Tuning a minibinder against a Gracilibacillus DUF1934 protein

We start with a helical minibinder of 67 residues. Its third helix lies across the strands of our target, a DUF1934 domain-containing protein from Gracilibacillus, while its first helix leans on neighbouring target loops. Nothing here is measured: the structures and the effects on binding are all computational predictions.

Here is the target: MAKKTPIQLKMTTEIQDEFDRDVTVVEEKGHLMENGQTTILTFQETNENNEPIDSFITIQPESISVKRSGAVSMHQKFRTQQKTENMYRHQFGSLHMETYTDQIRYQPPTEETKGELYIQYTTSLNGQPPRAHQLIIEMEK

And here is the starting binder: SKKKAKKLFKEAKKVIHSKDEEKTKKILSELKKELKKSSHFDDKEFYRSMISQLAEKIEELEKKENS

Modelled complex:
Amino acid sequence: MAKKTPIQLKMTTEIQDEFDRDVTVVEEKGHLMENGQTTILTFQETNENNEPIDSFITIQPESISVKRSGAVSMHQKFRTQQKTENMYRHQFGSLHMETYTDQIRYQPPTEETKGELYIQYTTSLNGQPPRAHQLIIEMEK
Amino acid sequence: SKKKAKKLFKEAKKVIHSKDEEKTKKILSELKKELKKSSHFDDKEFYRSMISQLAEKIEELEKKENS
Repeated sequence: MAKKTPIQLKMTTEIQDEFDRDVTVVEEKGHLMENGQTTILTFQETNENNEPIDSFITIQPESISVKRSGAVSMHQKFRTQQKTENMYRHQFGSLHMETYTDQIRYQPPTEETKGELYIQYTTSLNGQPPRAHQLIIEMEK
Repeated sequence: SKKKAKKLFKEAKKVIHSKDEEKTKKILSELKKELKKSSHFDDKEFYRSMISQLAEKIEELEKKENS
């Protein structure tokens, strides 16, 4: 396994539908591991009840995998210009999630520059009208 | 509030199967208040999904009333 590098990250998720624009921000410490064309980003956040959620993000040239475990359970896949599906489990219940990925961009961090993972996508929960998402993860060594 | 939120979702699931428009509107209003208070992405997603279901139900009930 490649070397595990500590990072500071800021994850900004913007959601827009016909009524509202909503932004959430998570700032955490995490780790980055790079091995060939695969990068793994890990971090932990907590929900409003201080219950942990562990995130394991795999970044590859044409796809991103986001696995979240703990207070939530999901394994969301992003493949450019494709639809993917997963279950999204939470204390309030479970939702079937469809994701269509418009664009993925990834710039790895260096000691001198911030890294950035950018994903533009839409989701549909339980077949409801899709909502547009913009996910940005900034990473700093 | 974790207990309050779980109770609210349970009530929402019940009113979806009813024809009680006034109670459905009340539960919808309460869910909107909880969404506004929430700061966690996942909680918001689940609130949004239930709000959408209840709004659709209200629309259906209003259409039947007018036909």

On the binder's third helix, Asp42 pairs with target Arg68, Lys44 and Arg48 pair with target Asp22, and Phe46 nestles between target Tyr88 and Leu95. Each trial changes the best binder so far, the parent, and the contact partners we name are always target residues.

Trial 1 makes F9L, D42R, E45K and Q53F. In the first helix, Phe9 rests on Phe92. In the third, Asp42 bonds to Arg68 and Tyr88, Glu45 lies against Tyr88 and Leu125, and Gln53 grazes Gln128. These changes are predicted to leave the binder holding the target far less tightly. No reliable pose emerges. Arg42 may repel target Arg68, though that change is not isolated.

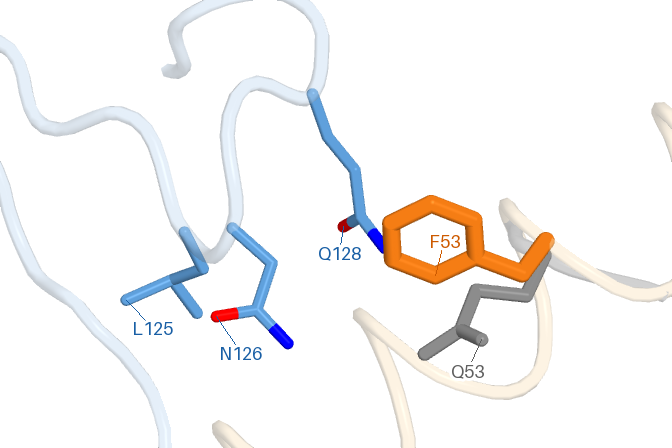
Q53F is laid onto the parent's pose near target Leu125, Asn126 and Gln128, with the old side chain gray, the new one orange and the target blue. Only one of the repeated predictions is pictured each time, with dashes for its possible hydrogen bonds; the text goes by what most predictions agree on, which may be fewer bonds.

Trial 2 makes K2Y, K6E, F9E and R48M. Lys2 pairs with Glu51, Lys6 and Phe9 cover Phe92, and Arg48 pairs with Asp22. This variant's predicted affinity is lower than the parent's. Tyr2 reaches Asn47 and Phe92, but the glutamates largely let go of the target, and Met48 forms no salt bridge. Lost packing and charge pairing may both contribute.

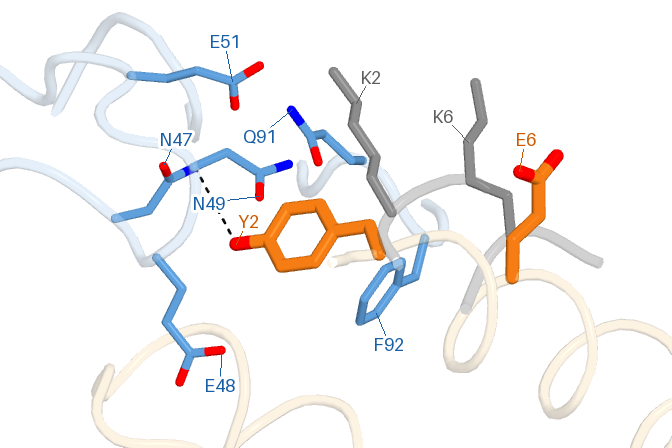
K2Y and K6E are shown with target Asn47, Glu51 and Phe92.

Trial 3 makes S38H, S39K, K44M and S52D. The binder's loop serines, 38 and 39, hydrogen-bond to Glu48, Lys44 pairs with Asp22, and Ser52 brushes Gln128 and Arg131. Our calculations indicate that these changes disfavor complex formation. Asp52 gains a salt bridge to Arg131, but Met44 merely rests on Asp22, so perhaps the lost pairing matters more.

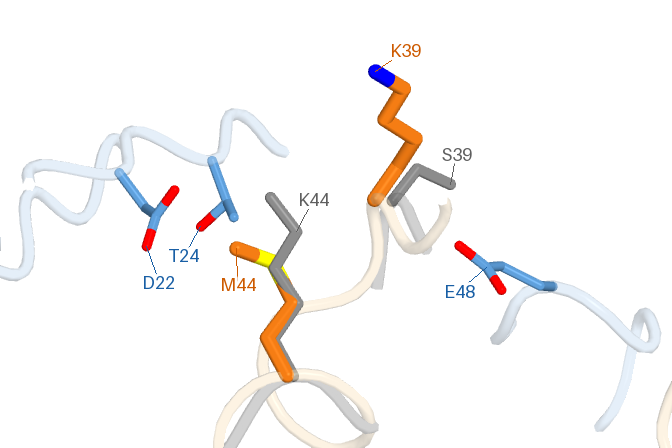
S39K and K44M are shown with target Asp22, Thr24 and Glu48.

Trial 4 makes K6R, D42N, D43K and K44H. Lys6 touches Phe92, Asp42 pairs with Arg68, Asp43 bonds to His90, and Lys44 pairs with Asp22. Given these changes, the binder is expected to bind far worse. Without a dependable pose, we can only suspect the removal of the charges facing target Arg68 and Asp22.

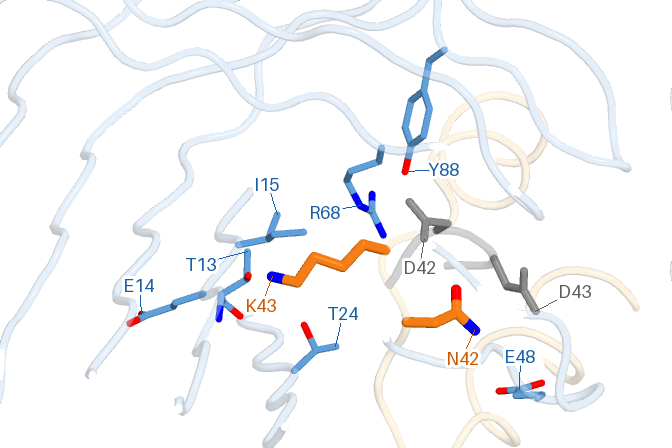
D42N and D43K are laid onto the parent's pose near target Glu48, Arg68 and Tyr88.

Trial 5 makes S39K and F46Y. Ser39 bonds to Glu48, and Phe46 sits among Tyr88, His90, Phe92 and Leu95. The computed verdict is essentially unchanged binding, and the parent stays. Tyr46 adds hydrogen bonds to the target backbone, while Lys39 keeps only its backbone bond to Glu48. The new bonds may just repay the cost of burying a hydroxyl.

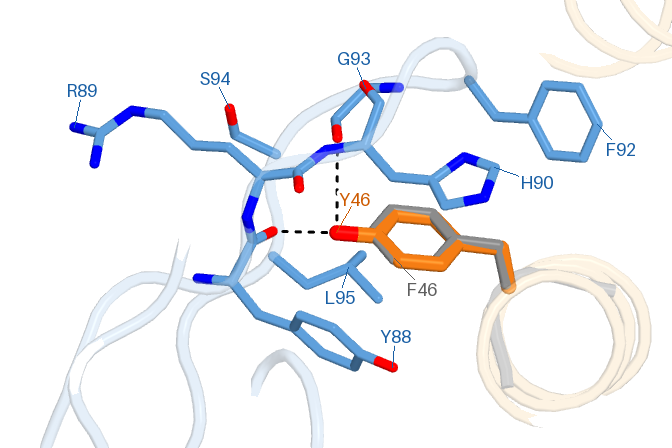
F46Y is shown among target Tyr88, His90, Gly93 and Leu95.

Trial 6 makes K2R, A5L, K13N and K37Q. Lys2 pairs with Glu51, Ala5 touches Phe92, and Lys13 and Lys37 skim Phe92 and Glu48 respectively. These changes leave predicted binding weaker. Arg2 and Leu5 both contact Phe92, while binder Phe46 and Tyr47 lose it, suggesting that the helices compete for that ring.

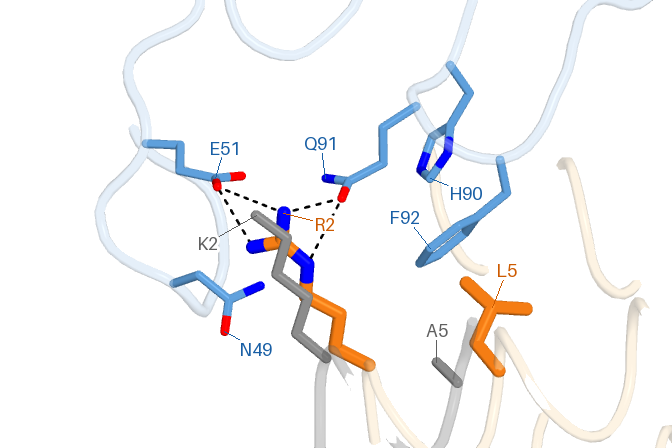
K2R and A5L are shown with target Glu51, Gln91 and Phe92.

Trial 7 makes K44S and R48M, replacing the side chains that form salt bridges with Asp22. Predicted affinity is far lower than the parent's. Ser44 still hydrogen-bonds to Asp22 and Met48 lies against Ile15 and Asp20, but the binder's loop also loses bonds to Glu48. Neutral contacts seem a poor substitute for positive charge beside this acidic patch.

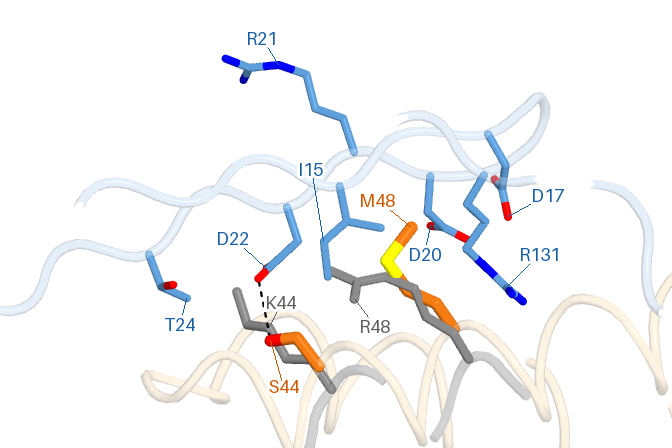
R48M and K44S are shown with target Ile15, Asp20, Asp22 and Arg131.

Trial 8 makes K2S and K6W, where Lys2 pairs with Glu51 and Lys6 lies on Phe92. Given these changes, the binder is expected to bind about as well, so we keep the parent. Ser2 bonds to Asn49, and Trp6 covers Gln91 and Phe92. The salt bridge to target Glu51 appears replaceable.

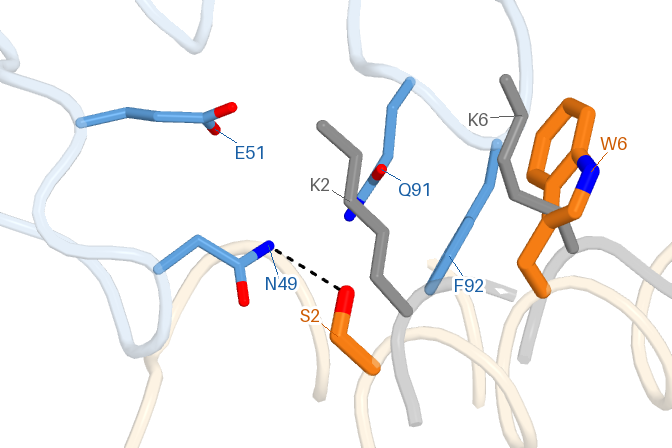
K2S and K6W are shown with target Asn49, Glu51, Gln91 and Phe92.

Trial 9 makes K2Y, S38G, K44L and R48G. Lys2 pairs with Glu51, Ser38 bonds to Glu48, and Lys44 and Arg48 share Asp22. The predicted verdict is reduced binding. Leu44 meets Ile15, Gly48 hardly reaches the target, and binder Glu45 finds Arg131. That new pairing may partly cushion the loss of the salt bridges to Asp22.

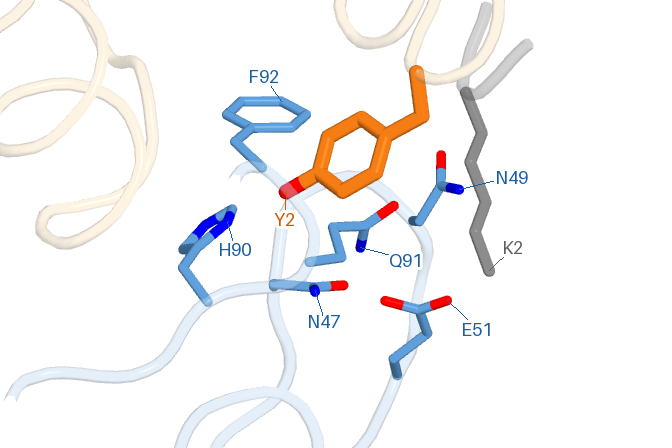
K2Y is shown with target Asn49, Gln91 and Phe92.

Trial 10 makes K2M and E45I. Lys2 touches Asn49 and Gln91 and pairs with Glu51, while binder Glu45 lies against Tyr88 and Leu125. Our calculations indicate that these changes favor complex formation, and both go into the new parent. Met2 adds Phe92, Ile45 rests on Tyr88, and binder Arg48 gains a salt bridge to Asp17. Nonpolar side chains plausibly suit these aromatic neighbours, although we cannot divide the credit.

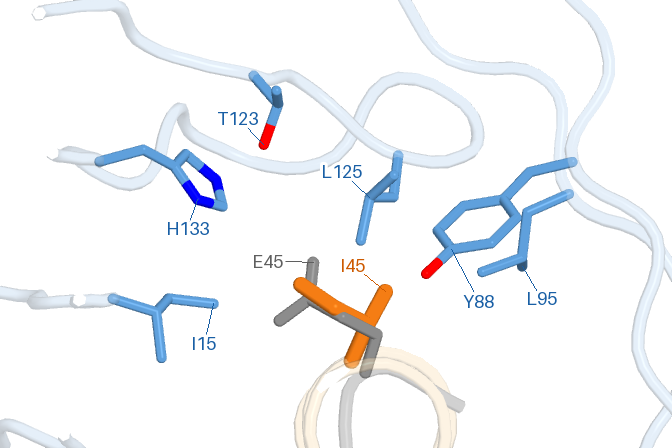
E45I is shown with target Ile15, Tyr88 and Leu125.

Trial 11 makes K6R, L35I, D42A and F46L. Lys6 touches Gln91 and Phe92, Leu35 grazes Asp20 and Asp22, Asp42 pairs with Arg68, and Phe46 fills its site beside Tyr88. These changes are predicted to leave the binder less tightly bound. Ala42 still touches Arg68 but offers no charge, and Leu46 no longer reaches Tyr88 or Ser94. Either loss could be responsible.

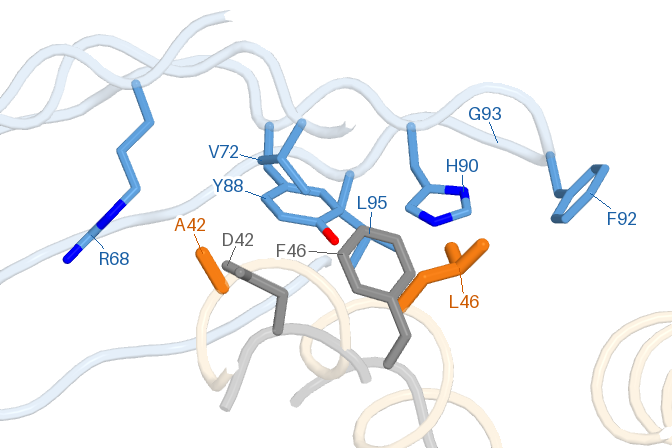
F46L and D42A are shown with target Arg68, Tyr88 and His90.

Trial 12 makes Y47V and S52E in the third helix, where Tyr47 leans on Phe92 and Ser52 now bonds to Arg131. Modelled affinity is lower than the parent's. Val47 scarcely reaches Phe92, and Glu52 lies against Gln128 and Pro129 without pairing with Arg131. Valine may simply be too short here.

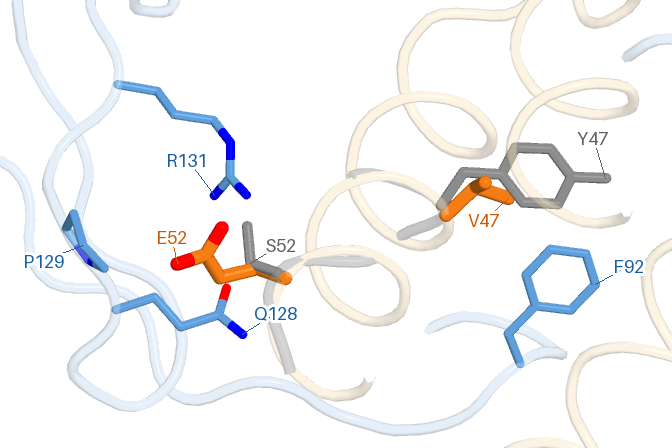
S52E and Y47V are shown with target Phe92, Gln128, Pro129 and Arg131.

Trial 13 makes K13R, F41H, F46L and Q53E. Lys13 bonds to the Phe92 backbone, Phe41 covers Thr13 and Thr24, Phe46 spans Tyr88 to Leu95, and Gln53 skims Gln128. Our calculations indicate that this set disfavors complex formation. His41 trades Thr13 for a hydrogen bond to the target's own Glu45, Leu46 loses Ser94, and binder Tyr47 leaves Phe92. Thinner hydrophobic packing is a plausible cause.

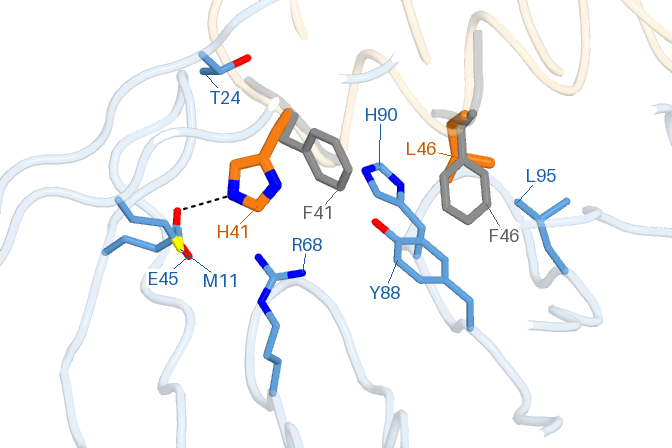
F46L and F41H are shown with target Thr24, Glu45, Tyr88 and Leu95.

Trial 14 makes H40Y, D43Q, R48K and Q53D. His40 contacts Asn47 and Glu48, and Asp43 bonds to His90 close to that same glutamate. Binder Arg48 pairs with Asp17, Asp20 and Asp22, and Gln53 skims Gln128. Given these changes, the binder is predicted to bind better, and it becomes the parent. Tyr40 keeps the packing, Gln43 hydrogen-bonds to Glu48, Lys48 holds Asp17 and Asp22, and Asp53 bonds to Gln128. Relief of charge repulsion at binder position 43 is an appealing explanation, but it is not tested alone.

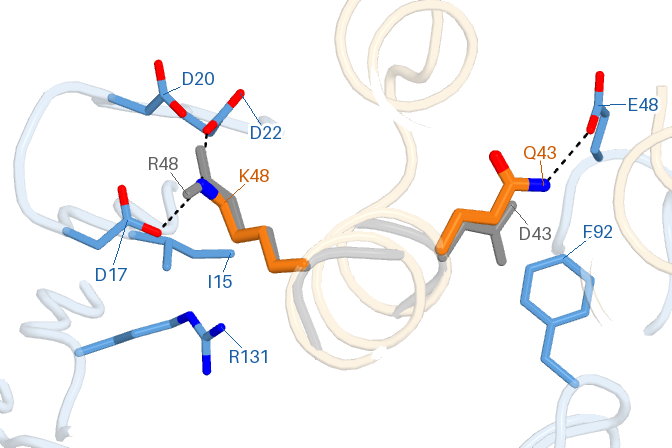
R48K and D43Q are shown with target Asp17, Asp22, Glu48 and Phe92.

Trial 15 makes A5K, K6V, S49A and S52Y. Ala5 and Lys6 touch Phe92, Ser49 touches Leu95 and bonds to Gln128, and Ser52 only brushes Gln128 and Arg131. The computed verdict is improved binding, and the whole set carries forward. Lys5 pairs with Glu48, Val6 retains Gln91 and Phe92, Ala49 adds Leu125, and Tyr52 lies on Gln128 and Pro129. The added salt bridge and broader nonpolar contact may both help.

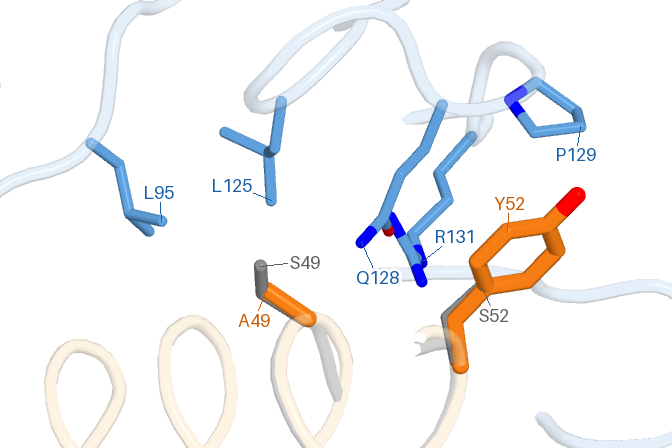
S49A and S52Y are shown with target Leu95, Leu125, Gln128 and Pro129.

Trial 16 makes S39D, Q43Y, F46Y and A49S. Ser39 grazes Thr24, Gln43 bonds to Glu48, Phe46 occupies its usual site, and Ala49 touches Leu95 and Leu125. These changes leave modelled binding weaker. Tyr46 again bonds to the target backbone, but Tyr43 bonds to Asn49 instead of Glu48, Ser49 loses Leu125, and binder Tyr47 loses Phe92. The new polar contacts apparently fail to repay the lost packing.

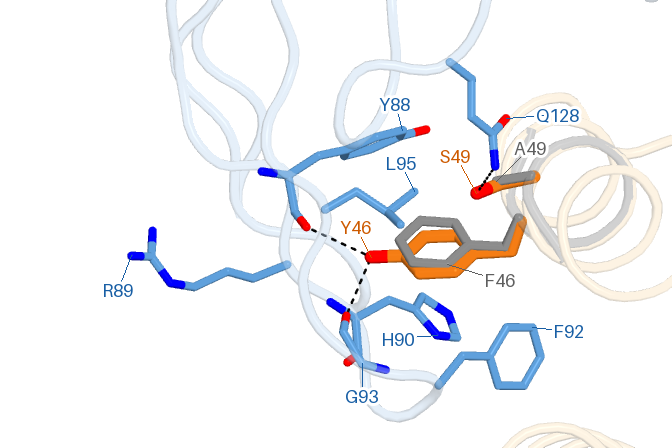
F46Y and A49S are shown with target Tyr88, His90, Leu95 and Gln128.

The best design is therefore that of trial 15, predicted to bind far better than the start. It carries K2M, A5K, K6V, H40Y, D43Q, E45I, R48K, S49A, S52Y and Q53D.

Here is its sequence: SMKKKVKLFKEAKKVIHSKDEEKTKKILSELKKELKKSSYFDQKIFYKAMIYDLAEKIEELEKKENS

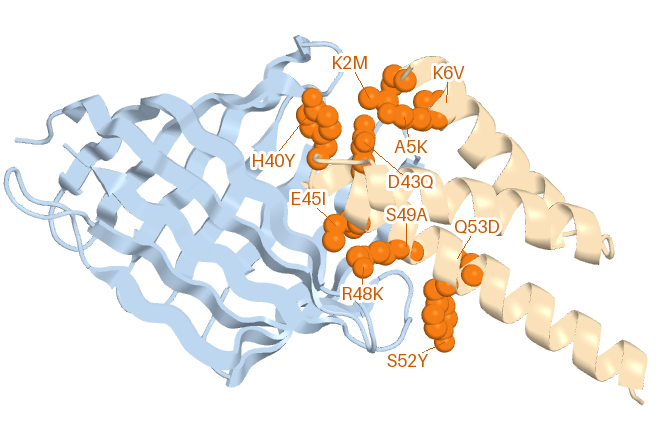
The whole final complex is shown with the target pale blue, the binder pale orange and the changed side chains as orange spheres.

So what does this target want? Bearing in mind that the changes come in groups, the predictions favor a third helix with a nonpolar core: Phe41 over target Thr13 and Ile15, Ile45 and Ala49 against Leu125, and an aromatic ring at 46 between Tyr88 and Leu95. Around it, they favor an acid at binder position 42 for Arg68, positive charges at 44 and 48 for the Asp22 patch, and tyrosine at 52 against Pro129. They also favor meeting target Glu48 with neutral Gln43 and positive Lys5, and enclosing target Phe92 with Tyr47 and the first helix, including Phe9.

The predictions argue against removing the binder's charges at 42, 44 and 48, shrinking its aromatic side chains at 41, 46 and 47, or placing acids at 6 and 9. Extra hydrogen bonds alone do not reliably improve predicted binding.